# Mutating a minibinder against pyrimidine/purine nucleoside phosphorylase

The target is pyrimidine/purine nucleoside phosphorylase from Nitrosomonadales.

Target sequence: MSQFDNVSVVKKANVFFDGKCVSHSVLFPDGTRKTVGVIMPGSQLTFNIDAPELMEITSGTCQVKIAGDTAAKTYTAGMQFNVAANSSFEIHAQDAVNYVCSFG

Starting binder: RPPLSREDLRELISYLRRYRERGENGRPDLWQAFAGVARRRGKSLREVAREVAAELSPEDRRVMREALREARALKALSP

Co-folded model of the target and the binder:
């Protein structure tokens, strides 16, 4: 089990798609921010991305199709994907999918 | 590029009303809706906001512009 140490957690959740995706922002001492979140089982969501980001799957199974790719790919714990600025990705969560999102 | 369809406008205005009702809880979905329409229609977020603004009262224009600006600035609205 991995964890973040010595961080601030923003109490107000980020809620997407009527609760199908929920995350909290985590603030590190060096001033960087990440989010830690969950996508509910069975969700099929599209996220439009402003700044580039790295999505790390920490639990569960999902299929992800990044804009411009020809096919979706399956992700499980320990796998990650990058999404370019001004792009999008679709994600289908087979079960409760946990993730960490980093920006930048 | 053609102007936004009536359906696109209704969708975005509906999300703005949800934002007004829910406050910051509605801000992520407002941004996602505007960004999604912008991508589908090959327009910038600014262009979409301008077309929606033409359908809004001055008060609702201010609310929309502030919400979209804050969503970008906070970066907390990506998953």
């Amino acid at each position: 089990m991995s964890q973040f140490d010595n961080v601030s957690v923003v109490k107000k959740a980020n809620v997407f798609f009527d609760g199908k995706c929920v995350s909290h922002s985590v603030l590190f001492p060096d001033g960087t921010r990440k989010t830690v979140g969950v996508i509910m089982p069975g969700s099929q969501l599209t996220f439009n991305i402003d700044a580039p980001e790295l999505m790390e799957i920490t639990s569960g199974t999902c299929q992800v199709k990044i804009a411009g790719d020809t096919a979706a790919k399956t992700y499980t714990a320990g796998m990650q994907f990058n999404v370019a600025a001004n792009s999008s990705f679709e994600i289908h969560a087979q079960d409760a999918v946990n993730y960490v999102c980093s920006f930048g | 590029r053609p102007p936004l369809s009536r359906e696109d406008l209704r969708e975005l205005i509906s999300y703005l009303r949800r934002y007004r009702e829910r406050g910051e809880n509605g801000r992520p979905d407002l941004w996602q809706a505007f960004a999604g329409v912008a991508r589908r229609r090959g327009k910038s977020l600014r262009e979409v906001a301008r077309e929606v603004a033409a359908e809004l009262s001055p008060e609702d224009r201010r609310v929309m512009r502030e919400a979209l600006r804050e969503a970008r600035a906070l970066k907390a609205l990506s998953p």

All structures and effects on binding described here are computed, not measured.

## Glu24Lys and Pro79Ile

Q: What do Glu24Lys and Pro79Ile do to the starting design's binding?

A: They impair predicted binding, so the start remains the incumbent, or running best. Binder Glu24 rests against target Lys12, and binder Pro79 nestles among target Phe47, Met55, Phe89 and Tyr99. The mutant cannot be placed reliably; charge repulsion or a poorer pocket fit could be responsible.

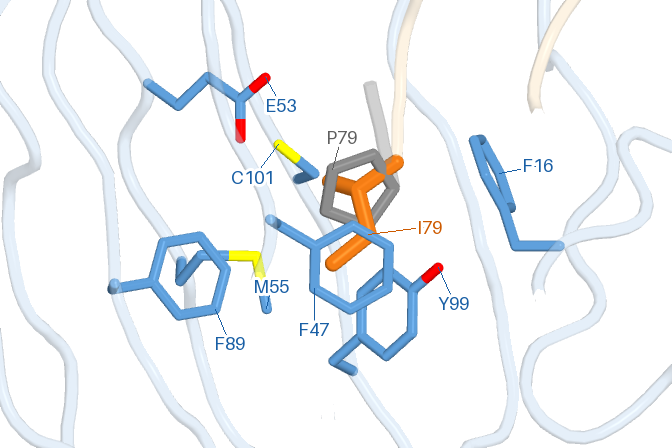
Pro79Ile, with the old side chain gray, the new one orange, and target residues including Phe47, Phe89 and Tyr99 blue. Throughout, dashed lines are the polar contacts of just the one model drawn; the text goes by what most predictions agree on, which may be fewer bonds.

## Ala76Val and Leu77Asn

Q: What do Ala76Val and Leu77Asn do to the strength of the complex?

A: They strengthen it in the model, and both are kept. In the binder's tail, Leu77 only grazes target Phe16, whereas Asn77 hydrogen-bonds to target Asp50, a natural partner for an amide. Position 76 stays peripheral, and binder Pro79 gains contact with target Glu53.

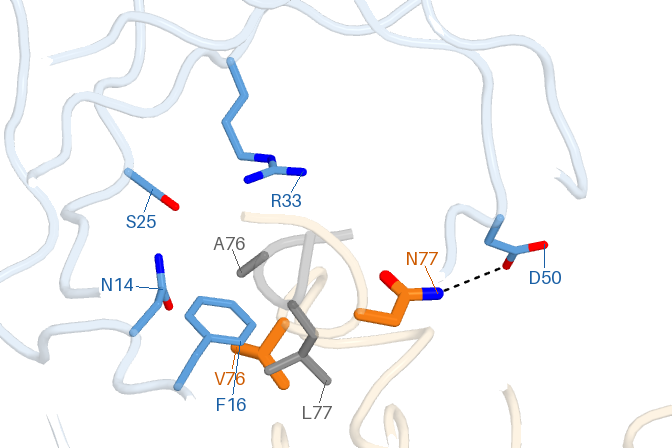
Ala76Val and Leu77Asn with target Asn14, Phe16 and Asp50.

## Trp31Gln and Arg39Lys

Q: Is Trp31Gln with Arg39Lys a gain, a loss or neutral?

A: A large predicted loss, so the incumbent stays. In the binder's second helix, Trp31 lies against target Asn48 and Asp50, while Arg39 hydrogen-bonds to the backbone of target Asn86. No dependable pose emerges, perhaps because the replacements lack the broad ring and branched hydrogen-bond donor.

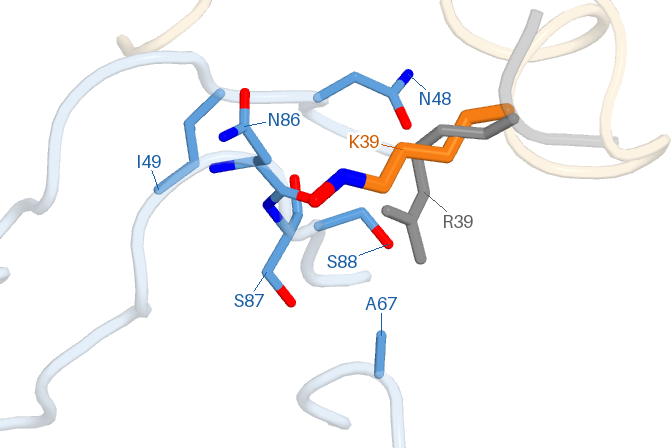
Arg39Lys with target Asn48, Asn86, Ser87 and Ser88.

## Pro28Asp and Asn77Gly

Q: Do Pro28Asp and Asn77Gly favor binding or disfavor it?

A: They are predicted to disfavor it and are dropped. Binder Asp28 keeps contact with target Phe16 and adds a hydrogen bond to the target's Val15 backbone, but Gly77 forfeits the bond to target Asp50. Both mutations may also loosen the binder's backbone.

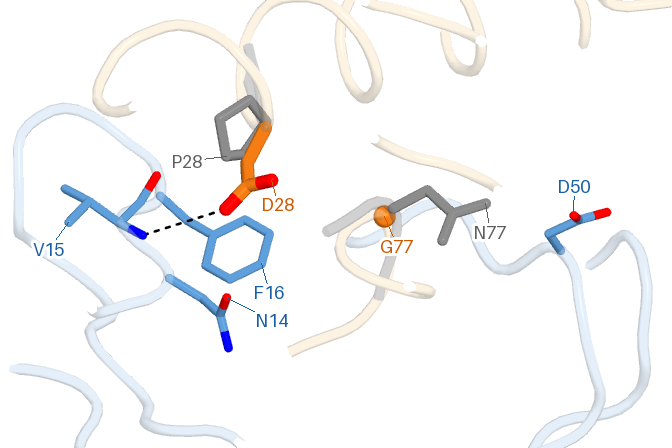
Pro28Asp and Asn77Gly with target Val15, Phe16 and Asp50.

## Gln32Val and Val76Phe

Q: Briefly: Gln32Val plus Val76Phe, and binding?

A: Severely impaired, by prediction; neither is kept. Binder Gln32 hydrogen-bonds to the backbone and side chain of target Asn48, which valine's side chain cannot do. Phe76 adds bulk to the tail. Without a trustworthy pose, the cause remains uncertain.

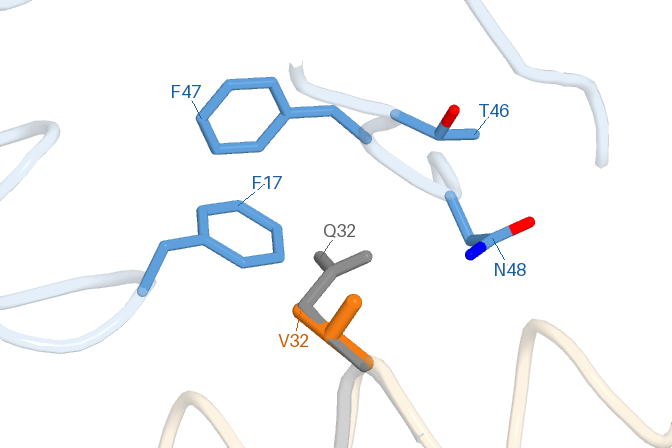
Gln32Val overlaid on the earlier pose, with target Phe17, Phe47 and Asn48.

## Glu24Gln, Pro28Leu and Asn77Pro

Q: What are Glu24Gln, Pro28Leu and Asn77Pro likely to do to binding?

A: They are expected to diminish it, so the incumbent holds. Binder Gln24 hydrogen-bonds to target Lys12 and Leu28 reaches target Asn14, but Pro77 loses the bond to target Asp50. Binder Arg18 also loses its salt bridge to target Asp18, and binder Arg27 approaches the like-charged target Lys12. These costs may outweigh the additions.

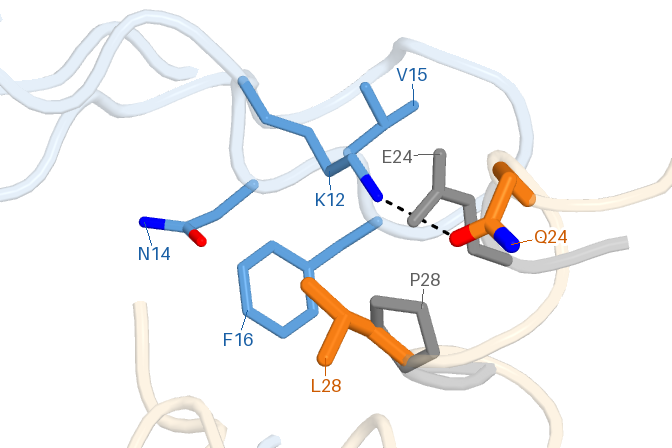
Pro28Leu and Glu24Gln with target Lys12, Asn14 and Phe16.

## Leu16Phe, Asn25Asp and Lys75Gly

Q: What do Leu16Phe, Asn25Asp and Lys75Gly do to binding?

A: They enhance predicted binding, and this mutant becomes the incumbent. Binder Asp25 turns a hydrogen bond with target Lys12 into a salt bridge. Gly75 removes a positive side chain beside target Arg33 and hydrogen-bonds to it through the backbone. The binder's own Phe16 makes no lasting target contact. Better charge matching is plausible, though no mutation is tested alone.

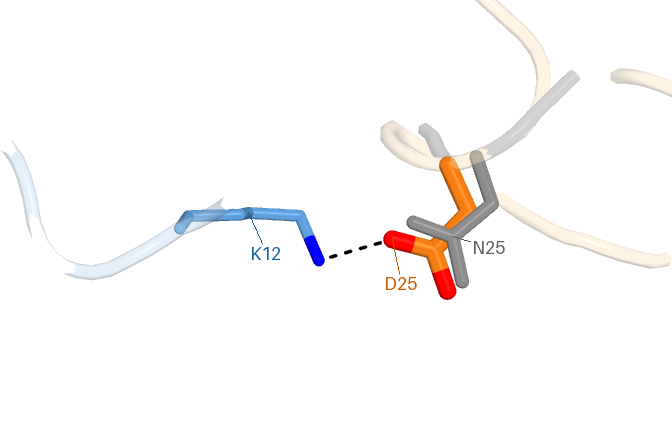
Asn25Asp with target Lys12.

## Asp29Lys and Trp31Gln

Q: What do Asp29Lys and Trp31Gln do to the strength of the complex?

A: They greatly weaken it in the model and are discarded. Binder Asp29 sits near target Asp18, so reversing its charge looks attractive, but it also accepts a backbone hydrogen bond from target Phe17. Losing that acceptor, the Trp31 ring or both may explain why no convincing pose appears.

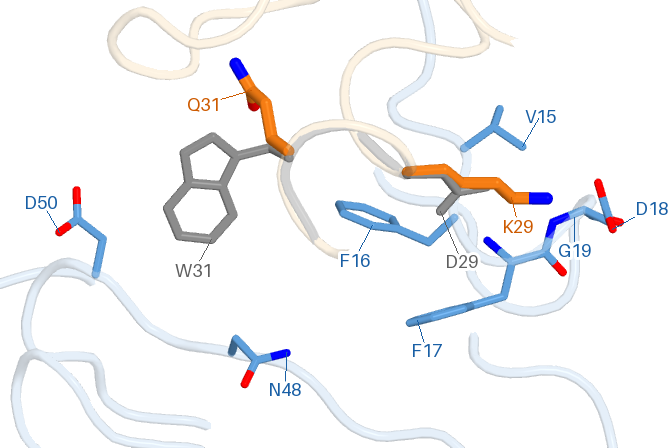
Asp29Lys and Trp31Gln overlaid on the earlier pose, with target Phe17, Asp18, Asn48 and Asp50.

## Arg22Glu, Arg39Phe and Val76Leu

Q: Is the Arg22Glu, Arg39Phe and Val76Leu mutant a gain, a loss or neutral?

A: A large computed loss, leaving the incumbent in place. Binder Glu22 replaces a salt bridge to target Asp18 with a pairing of like charges. Phe39 still lies against target Ser87 and Ser88 but loses arginine's hydrogen bonds to target Asn48 and Asn86. Leu76's closer contact with target Asn14 apparently cannot compensate.

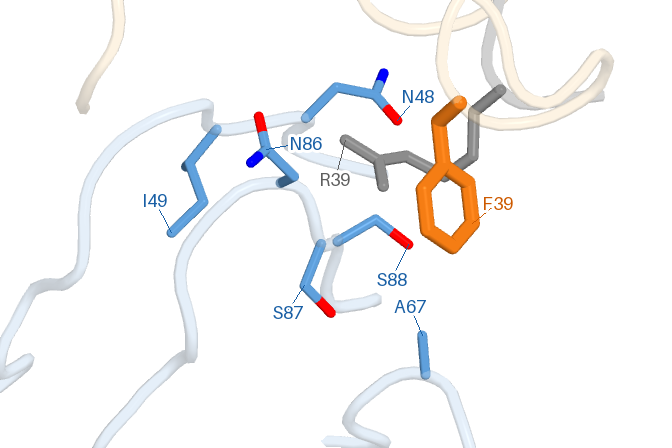
Arg39Phe with target Asn48, Ala67, Asn86 and Ser87.

## Asp25His and Gly36Asn

Q: Do Asp25His and Gly36Asn favor binding or disfavor it?

A: They strongly disfavor predicted binding, and neither survives. Binder His25 removes the negative charge facing target Lys12, while Asn36 might crowd target Asn48. The mutant's placement is too uncertain to check either idea.

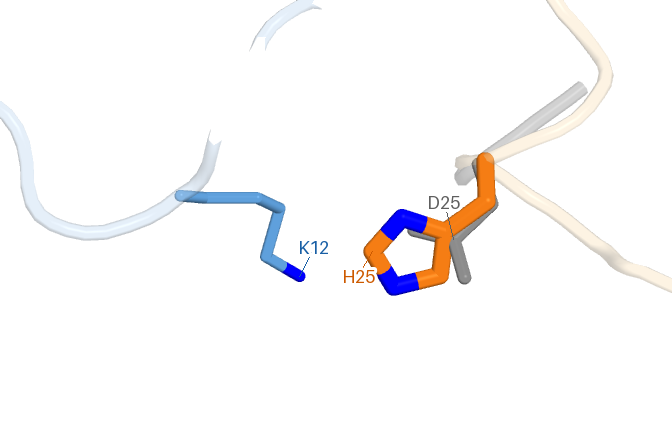
Asp25His with target Lys12.

## Trp31Leu and Pro79Gln

Q: Briefly: Trp31Leu plus Pro79Gln, and binding?

A: Predicted to be much poorer; the incumbent stands. Binder Leu31 offers less surface for target Asn48 and Asp50, and polar Gln79 probably suits the largely aromatic pocket less well than proline. The model settles on no reliable arrangement.

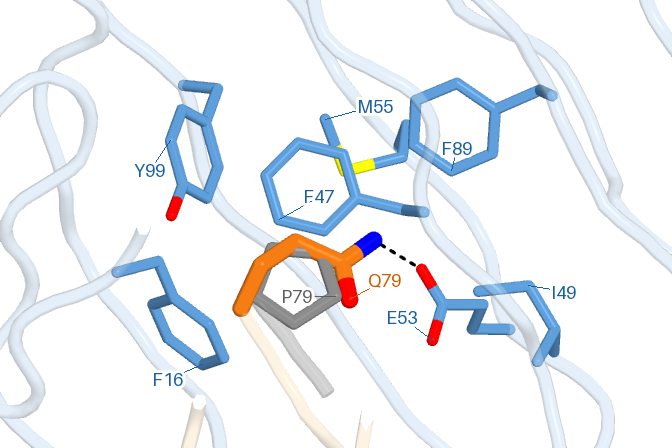
Pro79Gln with target Phe47, Glu53, Phe89 and Tyr99.

## Arg18Tyr, Glu24Gln and Val76Phe

Q: What are Arg18Tyr, Glu24Gln and Val76Phe likely to do to binding?

A: They are expected to diminish it sharply and are dropped. Binder Tyr18 gives up the salt bridge to target Asp18, and Gln24 only brushes target Lys12. Phe76 leans on target Asn14, but neighboring Gly75 loses its bond to target Arg33. Lost charge pairing and a disturbed tail may both contribute.

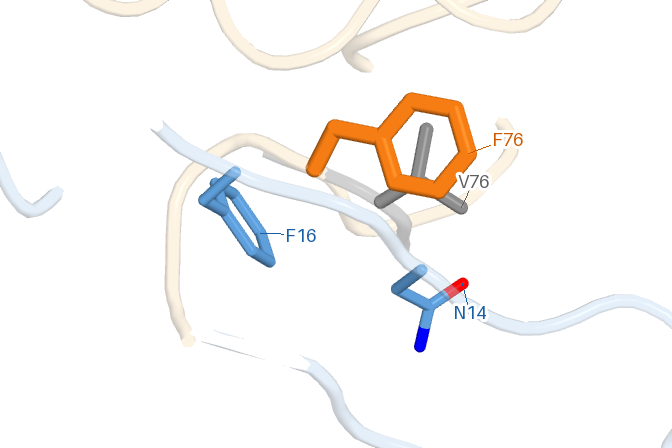
Val76Phe with target Asn14 and Phe16.

## Pro28Leu and Pro79Ala

Q: What do Pro28Leu and Pro79Ala do to binding?

A: They impair modelled binding, so neither is kept. Binder Ala79 preserves backbone hydrogen bonds to target Ser23, Thr35 and Tyr99 but no longer reaches target Glu53 or Phe89, suggesting an underfilled pocket. Leu28 adds contact with target Asn14, while binder Gln32 loses touch with target Phe47.

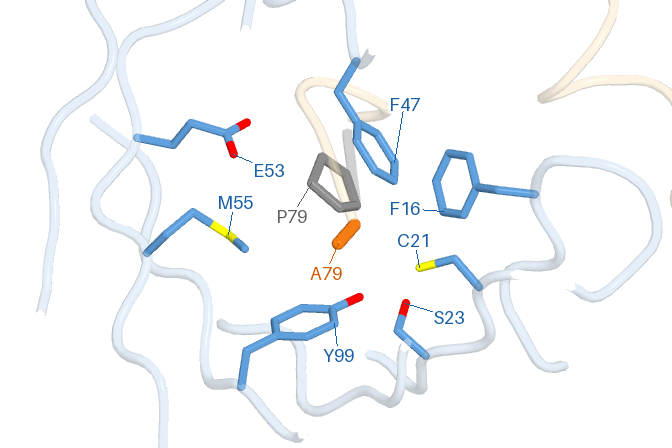
Pro79Ala with target Ser23, Phe47, Glu53 and Tyr99.

## Asp25Tyr and Gly36Thr

Q: What do Asp25Tyr and Gly36Thr do to the strength of the complex?

A: They are predicted to weaken it, and the incumbent remains. Binder Tyr25 trades the salt bridge with target Lys12 for contact with target Val15. Yet binder Glu24 takes over that bridge and Thr36 hydrogen-bonds to target Asn48, so the contacts do not fully explain the decline.

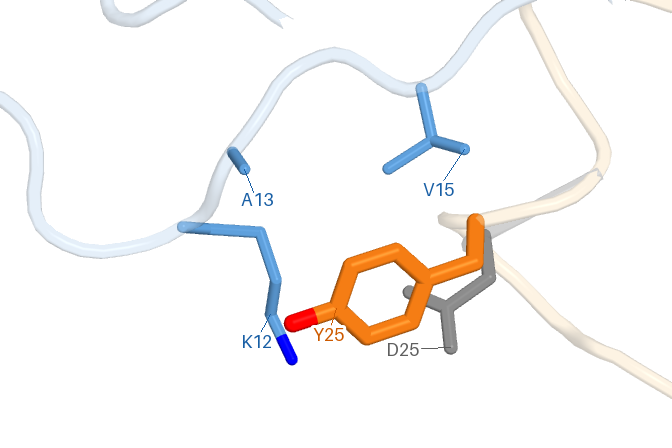
Asp25Tyr with target Lys12, Ala13 and Val15.

## Pro28Ser and Val76Ala

Q: Is Pro28Ser with Val76Ala a gain, a loss or neutral?

A: A predicted gain, and both carry forward. Binder Ser28 meets target Phe16 as proline does, and the restored Ala76 still only skims the target. Binder Gln32 gains a backbone hydrogen bond to target Asn48, perhaps through a small helix adjustment; the mutated residues' own contacts explain little.

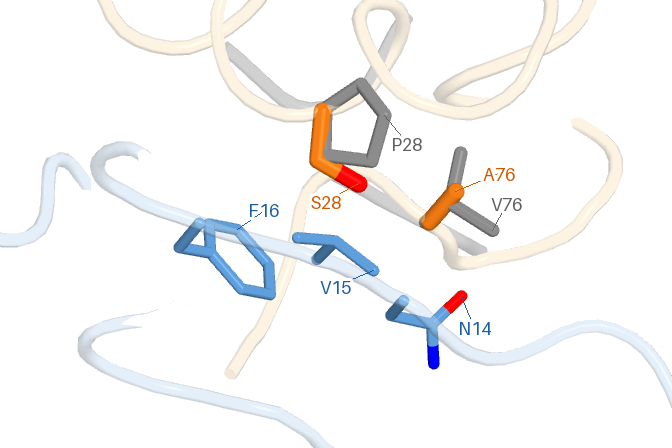
Pro28Ser and Val76Ala with target Asn14, Val15 and Phe16.

## Arg22His, Ala35Leu and Gly36Tyr

Q: Do Arg22His, Ala35Leu and Gly36Tyr favor binding or disfavor it?

A: They heavily disfavor it in the model and are discarded. Binder His22 loses the salt bridge to target Asp18. Leu35 contacts target Asn48 and Asp50 while binder Trp31 loses both, suggesting displacement. Tyr36, despite its size, hardly engages the target.

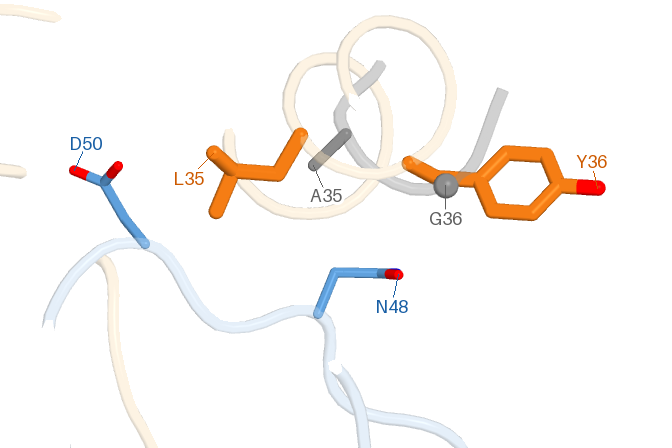
Ala35Leu and Gly36Tyr with target Asn48 and Asp50.

## The resulting binder

The best design carries Leu16Phe, Asn25Asp, Pro28Ser, Lys75Gly and Leu77Asn. It is predicted to be far better than the start, with a confidently modelled interface.

Final sequence: RPPLSREDLRELISYFRRYRERGEDGRSDLWQAFAGVARRRGKSLREVAREVAAELSPEDRRVMREALREARALGANSP

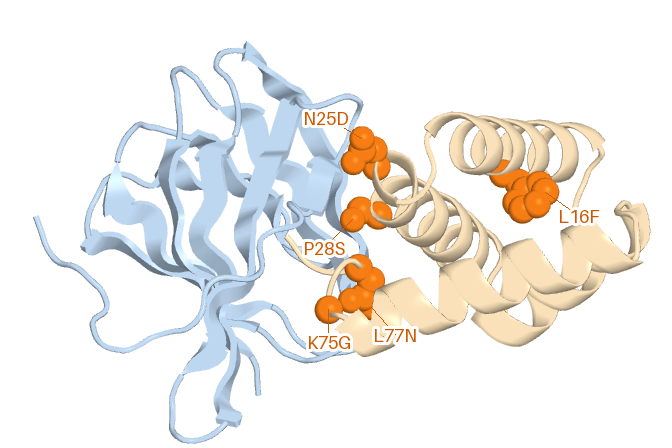
The final complex, with the target pale blue, the binder pale orange and side chains that differ from the start as orange spheres.

## What this target wants

Because the mutations come in groups, individual preferences are inferences. The predictions favor complementary charges: binder Arg22 opposite target Asp18, Asp25 opposite target Lys12 and, though never varied, Arg72 opposite target Asp50.

Along the binder's second helix, they favor a broad aromatic ring at 31 and side chains that hydrogen-bond to the target's backbone: Asp29, Gln32 and Arg39. In the tail, they favor small residues at 75 and 76, asparagine at 77 (although its bond to target Asp50 is not evident in the final model), and Pro79 filling the pocket lined by target Phe47, Phe89 and Tyr99.

They disfavor removing the charges at binder positions 22 and 25, replacing Trp31, Pro79 or the backbone-bonding side chains, and adding bulk at 35, 36 or 76, even when it creates new contacts.